A binder for this site on the DUF6152 family protein from Microvirga had to meet a chemically mixed surface, where aromatic rings and prolines lay among histidines, amides and charges of both signs. Covering nonpolar groups generally favors association, whereas taking water away from polar ones is costly unless they find new partners.

The target sequence was: MKYPLFGLFFSGALLTGGIAVAHHGWGSYDAARPISITSNVQRTSWENPHVTVVVSHQNKSWDAVLAPPFRMSARGLNPDLIKPGTPVQLEGYPSTRTDTEMRAERIIVGGKTYELR

The starting antibody Fv was: VH: DVQLQESGPSLVKPSQTLSLTCSVTGDSITNGFWSWIRKFPGNRLEYMGFVEDDGDIYYNPSLKSRISITRDTSKNQYYLDLNSVTTEDTATYYCANSAEDYWGQGTLVTVSA VL: DIVLTQSPATLSVTPGNSVSLSCRASQSVIFPLHWYQQKSHESPRLLIKYASKLVSGIPSRFSGSGSGTDFTLSINSVETEDFGMYFCQQGGSMPFTFGGGTKLEIK

Modelled complex:
């Protein structure tokens, strides 16, 4: 990782990787290496094809790929439930293509487990 | 640049199956959502369903007993089958990507005896 | 199903004037609400995504606003190329639905 600038001059790049999350199917994630991240939400993006959140894990910023907005809503999730600052636990698998990316099959927030698959 | 093109019959008889192909160039159908949308006479649009990047498929419940969407990633194509058609299925059928930024030209399918 | 009601059904305008097109949802829509333009014999063209985000390549005279159940597409200083059909579309709840459309025509 290059020294992050005081990247207030770069959208999303300052204190995080700033990598656009490429949305591939579950085959781009390593199911043999499950990962659990417990952190606070730093940022969210509620757009198709997947909702994404940025969290801190092992002193790095991670991009976590969640479900599409319509599935998030069907499972009872909305932007207010996972707004920045919210404590979450993400369970899923790391990307085989991109360091510091994972896709979550469930999110635990507010004491409740939401299945995202 | 991404291009989508619908192909299939322009005339289908009632009670038969309407089958369409969407051929995609310029992007992989494993990226994002790939949809079927139709426009009836009178300018009413209906979202029929889509296949998402991991192959999961979602249908409009009003069509669920009659609709099938499938894909062939090796050909970069996805497909629509609509069973048991009636004259009320006469419409222009579009394929589109997940953000609907790219649409095919549309193909008019007439259901008539 | 979320019903999107667009009004007016037809809007006649002299080029150079500004207009607003309404889309009202039967239930609250939390992302995504999109606006499309469709001209005769063409495919739909995405103008505004997520209620207010202008799509790259779309003229800045187009803008979107609103949340919850009430959404507006605004066109400042309508040009002759803007005449056609306009549709709102929600993608937040299955089944995804379109509004009935507003026809923008020359006065």
């Amino acid at each position: 990782m290059k020294y992050p600038l005081f990247g207030l001059f770069f959208s999303g790049a300052l204190l995080t990787g700033g990598i656009a999350v490429a949305h591939h199917g579950w085959g781009s994630y390593d199911a043999a290496r499950p990962i659990s991240i417990t952190s606070n939400v730093q940022r969210t993006s509620w757009e198709n094809p997947h909702v994404t959140v940025v969290v801190s894990h092992q002193n790095k910023s991670w991009d976590a790929v969640l479900a599409p907005p319509f599935r998030m809503s069907a499972r009872g999730l909305n932007p207010d439930l996972i707004k920045p600052g919210t404590p979450v636990q993400l369970e899923g698998y790391p990307s085989t293509r991109t360091d510091t990316e994972m896709r979550a099959e469930r999110i635990i927030v507010g004491g409740k487990t939401y299945e995202l698959r | 640049d991404v291009q989508l093109q619908e192909s299939g019959p322009s005339l289908v008889k009632p009670s038969q199956t309407l089958s369409l192909t969407c051929s995609v160039t310029g992007d992989s159908i494993t990226n994002g959502f790939w949809s079927w949308i139709r426009k009836f006479p009178g300018n009413r649009l209906e979202y029929m369903g889509f296949v998402e990047d991991d192959g999961d498929i979602y249908y409009n419940p009003s069509l669920k007993s009659r609709i099938s969407i499938t894909r062939d990633t090796s050909k970069n194509q996805y497909y629509l089958d609509l069973n048991s058609v009636t004259t009320e299925d006469t419409a222009t059928y579009y394929c589109a990507n997940s953000a609907e930024d790219y649409w095919g030209q549309g193909t008019l399918v007439t259901v008539s005896a | 199903d979320i019903v999107l009601t667009q009004s007016p059904a037809t809007l006649s305008v002299t080029p150079g004037n500004s207009v607003s097109l309404s889309c009202r949802a039967s239930q609250s829509v939390i992302f995504p609400l999109h606006w499309y333009q469709q001209k005769s014999h063409e495919s739909p063209r995405l103008l505004i995504k997520y209620a207010s985000k202008l799509v790259s390549g779309i003229p800045s005279r187009f803008s979107g606003s609103g949340s919850g159940t009430d959404f507006t597409l605004s066109i400042n200083s309508v040009e002759t190329e803007d005449f056609g059909m306009y549709f709102c579309q929600q993608g937040g709840s299955m089944p995804f639905t379109f509004g009935g459309g507003t026809k923008l025509e020359i006065k």

All structures and binding changes described here were computational predictions, not observations. Residues were numbered sequentially along each chain, rather than by an antibody convention.

Initially, heavy-chain F33, F50 and Y58 and light-chain M94 and F96 surrounded target F70. Heavy-chain E52 and D54 paired with target R71 and R103, respectively, and light-chain K53 with target E47. Each mutant was built on, and compared with, the running best.

The first mutant combined heavy-chain D to E at position 53 with light-chain K to R at position 53, and the predicted binding outcome was a gain. The glutamate kept the hydrogen bond to target H50 and added a salt bridge to target R103, plausibly through its longer reach. The arginine preserved the pairing with target E47. Backbone hydrogen bonds also appeared from heavy-chain G32 to target H23 and from light-chain G91 to target N48. Neither replacement could be credited alone, and both were carried forward.

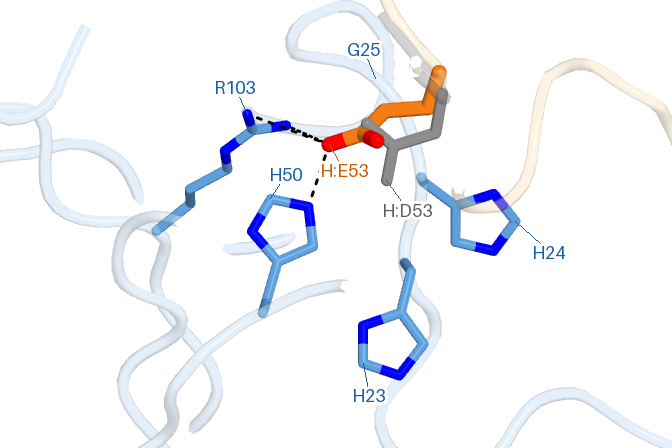
Heavy-chain D to E at position 53, with the old side chain gray, the new one orange, and target H23, H24, G25, H50 and R103 blue. Each close-up shows one of several predicted models, with close polar atoms joined by dashes; the text counts only contacts that most of the models share.

Light-chain F to A at position 96 severely compromised predicted affinity. The phenylalanine had rested against target F70, and without it the complex could not be modelled reliably. A methyl group probably could not fill the space left by the ring.

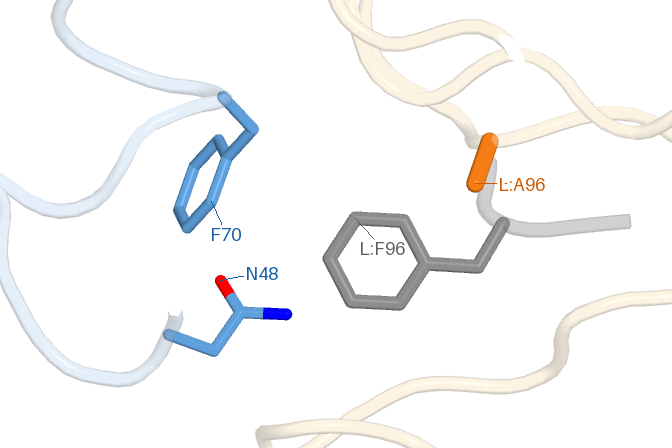
Light-chain F to A at position 96, with target N48 and F70.

After heavy-chain E to Y at position 53 and S to A at position 98, computed affinity was reduced. Tyrosine still touched target H50 and R103, but without the hydrogen bond or salt bridge, and the recently gained backbone bonds disappeared. Heavy-chain position 98 made no persistent contact in either form, leaving the lost carboxylate as the likelier cause.

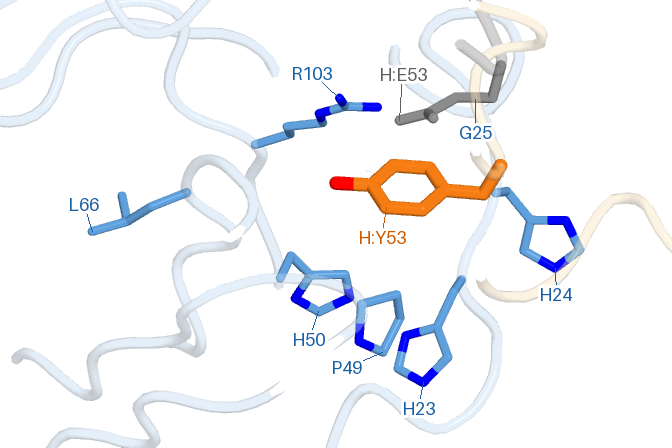
Heavy-chain E to Y at position 53, with target H23, P49, H50 and R103.

The predicted verdict on heavy-chain F to L at position 33 was much weaker binding. Leucine retained contact with target N48 and P49 but not P68, the binder moved, and the backbone bonds to target H23 and N48 were lost. The flat ring apparently provided support that hydrophobicity alone did not.

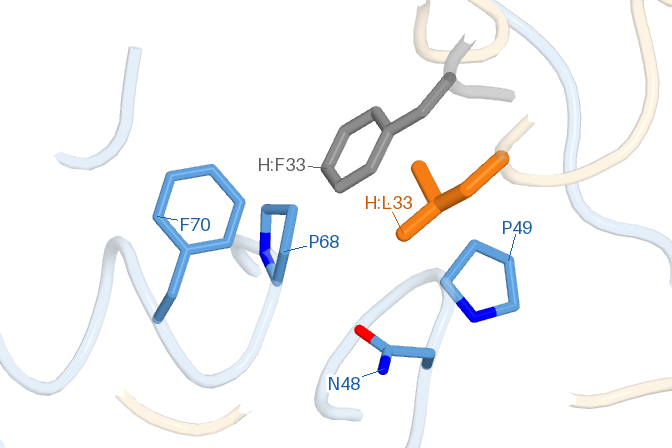
Heavy-chain F to L at position 33, with target N48, P49, P68 and F70.

With light-chain I to L at position 30 and Y to H at position 50, modelled binding held about steady. Leucine kept target P79 but lost W46. Histidine only grazed target W46, giving up the tyrosine's contact with target E47 and hydrogen bond to the N48 backbone. The contacts did not explain this tolerance, and neither replacement was kept.

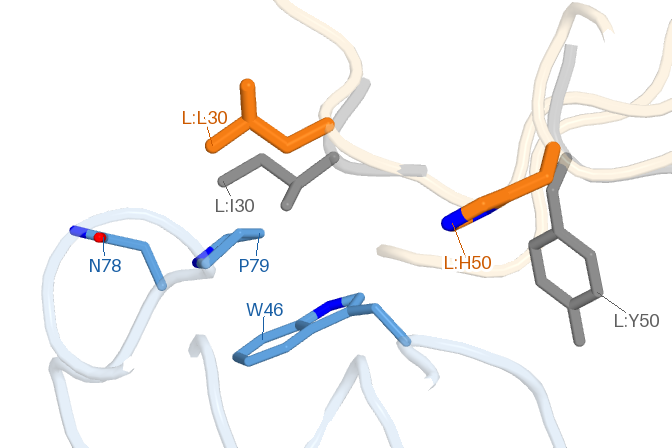
Light-chain Y to H at position 50 and I to L at position 30, with target W46, N78 and P79 and the old binder overlaid on the new pose.

For light-chain M to L at position 94, the computed outcome was a gain in binding. Both side chains lay against target F70, although the binder settled differently. Branched, less flexible leucine may have fitted the ring at a smaller entropic cost, though the contacts alone gave no reason. This mutant became the running best.

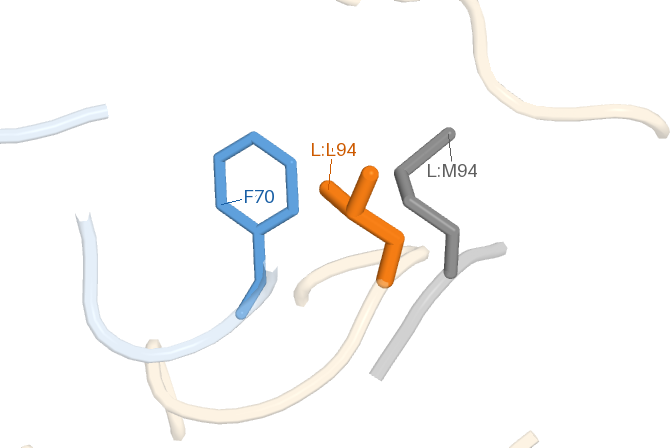
Light-chain M to L at position 94, with target F70.

Light-chain Y to W at position 50 lowered predicted affinity. Tryptophan lay against target W46 instead of engaging E47 and N48. As the binder shifted, light-chain K49 paired with target E47, but heavy-chain E53 lost its packing against target H50, and heavy-chain D54 lost target W26 and R103. Because histidine had been tolerated here, displacement by the larger ring seemed a better explanation than the missing hydrogen bond.

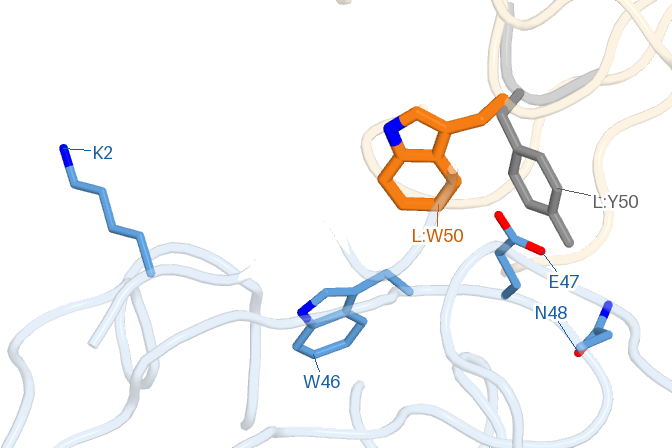
Light-chain Y to W at position 50, with target W46, E47 and N48.

Expected affinity after heavy-chain G to S at position 32 and F to W at position 50 was greatly reduced, and no dependable binding geometry emerged. The glycine had bonded to the backbone of target H23, and the phenylalanine had met target F70. Added bulk at either position could have been responsible.

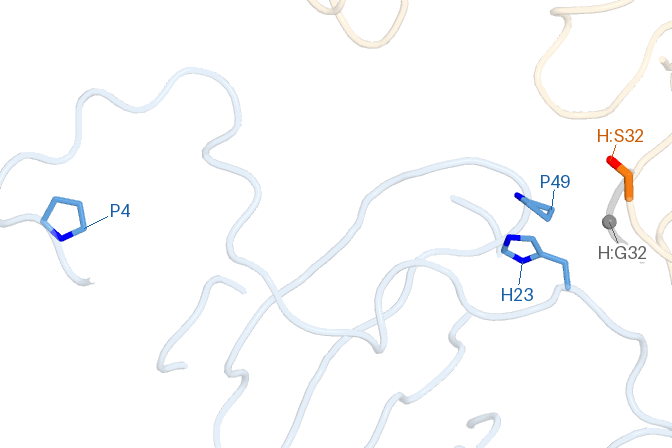
Heavy-chain G to S at position 32, with target P4, H23 and P49.

For heavy-chain E to Y at position 100 with light-chain G to Y at position 91, the verdict was poorer predicted binding. The former exchanged a faint contact with target K2 for one with N48, while the latter replaced a backbone hydrogen bond to target N48 with packing. The binder moved, gaining contacts elsewhere but separating heavy-chain Y58 from target F70 and R71, perhaps to accommodate the added rings.

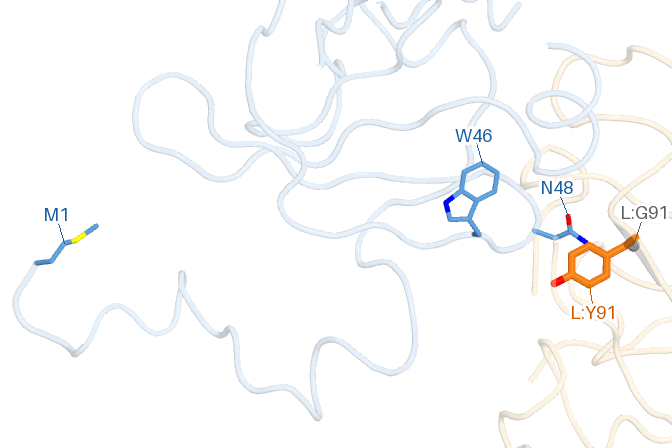
Light-chain G to Y at position 91, with target W46 and N48.

With heavy-chain Y to R at position 102 and light-chain G to R at position 92, modelled binding weakened sharply. The heavy-chain position had no stable target contact before or after. The glycine had lightly touched target P69 and F70, whereas arginine brushed S73, and the repositioned binder lost the hydrogen bond from heavy-chain Y58 to target R71. Crowding beside the target helix was a possible cause.

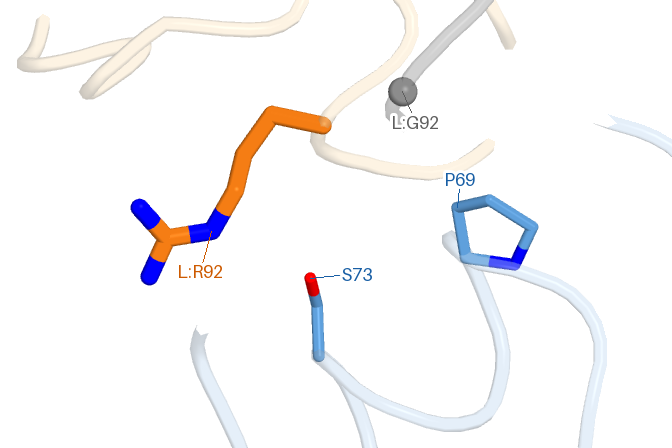
Light-chain G to R at position 92, with target P69 and S73.

Light-chain G to F at position 92 and S to K at position 93 had as their predicted consequence a large loss in complex formation. Both original residues had only skimmed the target. Phenylalanine gained a backbone hydrogen bond with target F70 and contact with S73, while lysine remained peripheral and the binder shifted. These added contacts did not account for the loss.

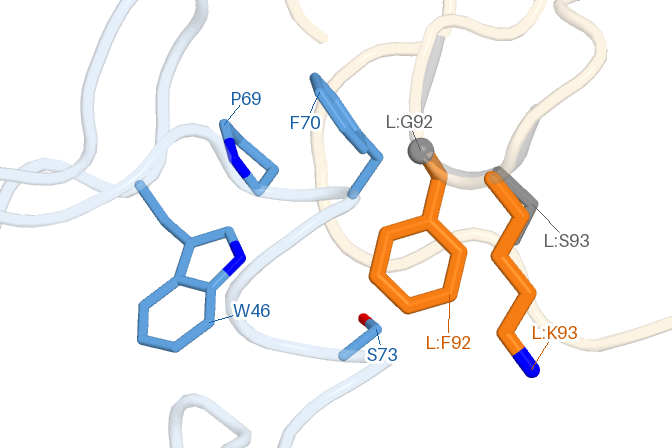
Light-chain G to F at position 92 and S to K at position 93, with target P69, F70 and S73.

The computed binding outcome for heavy-chain D to T at position 27 and F to G at position 50 was a large loss, with no trustworthy placement of the binder. The aspartate had made no lasting contact, so removal of the ring beside target F70 was the more probable cause, although it was not tested alone.

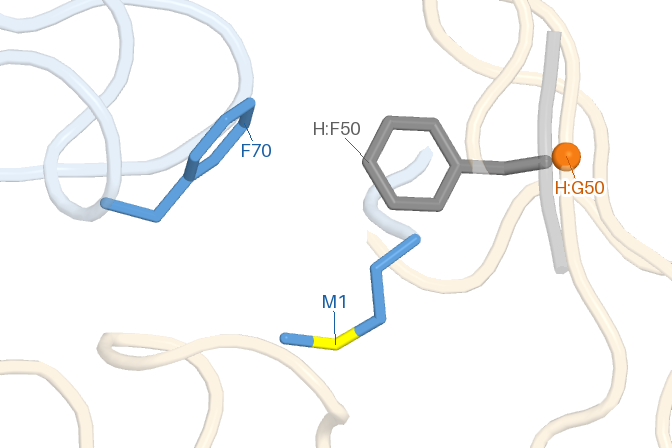
Heavy-chain F to G at position 50, overlaid on the earlier design's pose, with target M1 and F70.

Light-chain G to N at position 92 compromised predicted affinity. Asparagine made only glancing contact with target F70 and S73, while the binder moved, light-chain P32 left target P69, and light-chain G91 lost its bond to target N48. Together with the arginine and phenylalanine mutants, this suggested that the loop needed glycine's small size or backbone freedom.

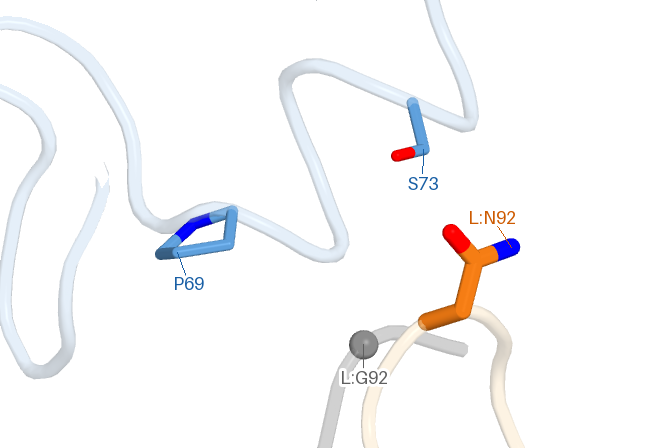
Light-chain G to N at position 92, with target P69 and S73.

After light-chain G to S at position 91, expected affinity was essentially unchanged. Serine kept the backbone bond to target N48 and added a side-chain bond to it, but heavy-chain F33 lost target P68 and F70, and heavy-chain E53 no longer packed against target H50. These effects may have cancelled, and glycine was retained.

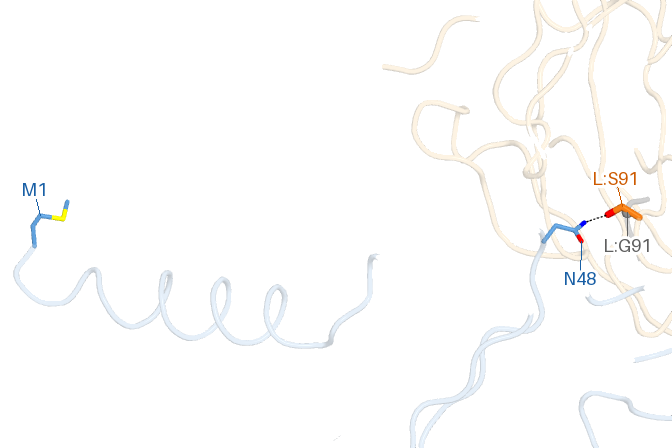
Light-chain G to S at position 91, with target M1 and N48.

The verdict on heavy-chain E to H at position 53 with light-chain G to N at position 91 was that predicted binding worsened. Histidine hydrogen-bonded to target H50 and R103 but lacked the salt bridge, while asparagine bonded to target N48 through its side chain instead of its backbone. The lost charge was again a plausible, though unisolated, cause.

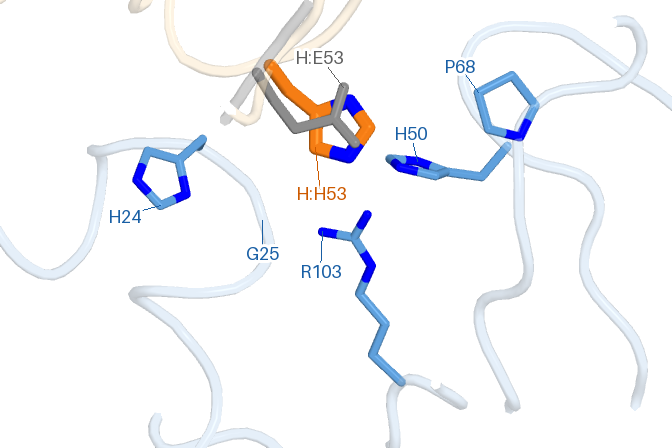
Heavy-chain E to H at position 53, with target H24, H50 and R103 and the old binder overlaid on the new pose.

With heavy-chain G to D at position 32 and light-chain F to I at position 31, modelled binding improved. Aspartate gave up the backbone bond to target H23 and only grazed that residue and P49. Isoleucine lost target P79 but stayed against W46 and added a backbone hydrogen bond to it. In the shifted complex, heavy-chain S98 bonded to target N48, while heavy-chain Y58 left target F70. The new bonds may have outweighed the losses, but the contributions could not be separated. Both replacements were kept.

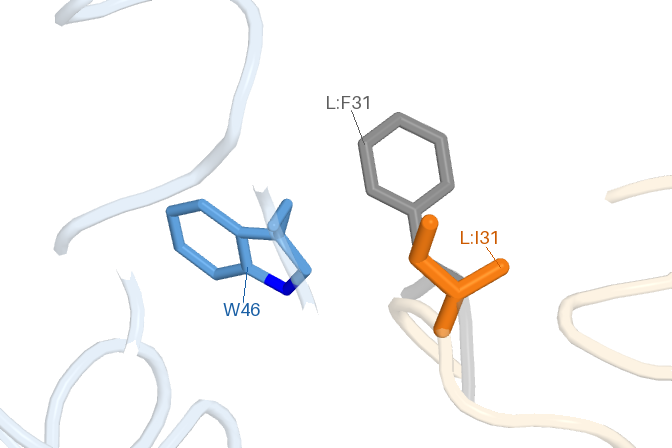
Light-chain F to I at position 31, with target W46 and the old binder overlaid on the new pose.

This mutant was the best design overall, with the sequence: VH: DVQLQESGPSLVKPSQTLSLTCSVTGDSITNDFWSWIRKFPGNRLEYMGFVEEDGDIYYNPSLKSRISITRDTSKNQYYLDLNSVTTEDTATYYCANSAEDYWGQGTLVTVSA VL: DIVLTQSPATLSVTPGNSVSLSCRASQSVIIPLHWYQQKSHESPRLLIKYASRLVSGIPSRFSGSGSGTDFTLSINSVETEDFGMYFCQQGGSLPFTFGGGTKLEIK

It carried heavy-chain D32 and E53 and light-chain I31, R53 and L94. It was predicted to bind far better than the starting design, although confidence in its modelled interface was only moderate.

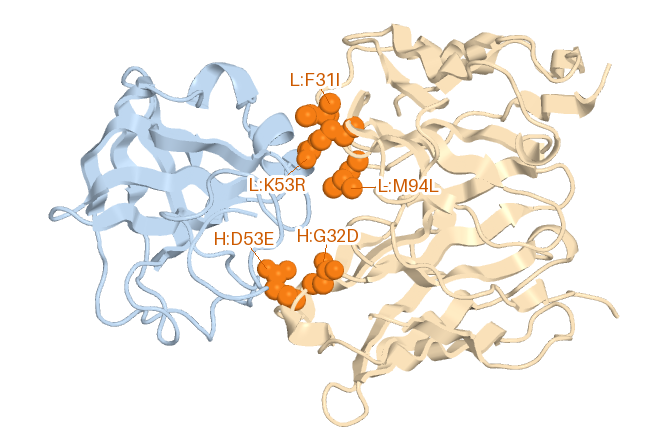
The final complex, with the target pale blue, the binder pale orange and side chains that differ from the start as orange spheres.

Taken together, the predictions favored a closely fitted nonpolar enclosure for target F70, made of phenylalanines at heavy-chain position 50 and light-chain position 96 and leucine at light-chain position 94, with the ring of heavy-chain F33 against target N48 and P49. Around this core they favored complementary charge, notably heavy-chain E53 reaching target H50 and R103 and light-chain R53 facing target E47, while heavy-chain E52, never varied, paired with target R71. Light-chain I31 suited target W46, at least alongside heavy-chain D32. The predictions disfavored shrinking the core rings, tryptophan at light-chain position 50, and every replacement tried for light-chain G92. On the less certain evidence of paired replacements, they also argued against enlarging heavy-chain F50, removing the charge of heavy-chain E53, or going beyond the size of serine at light-chain position 91.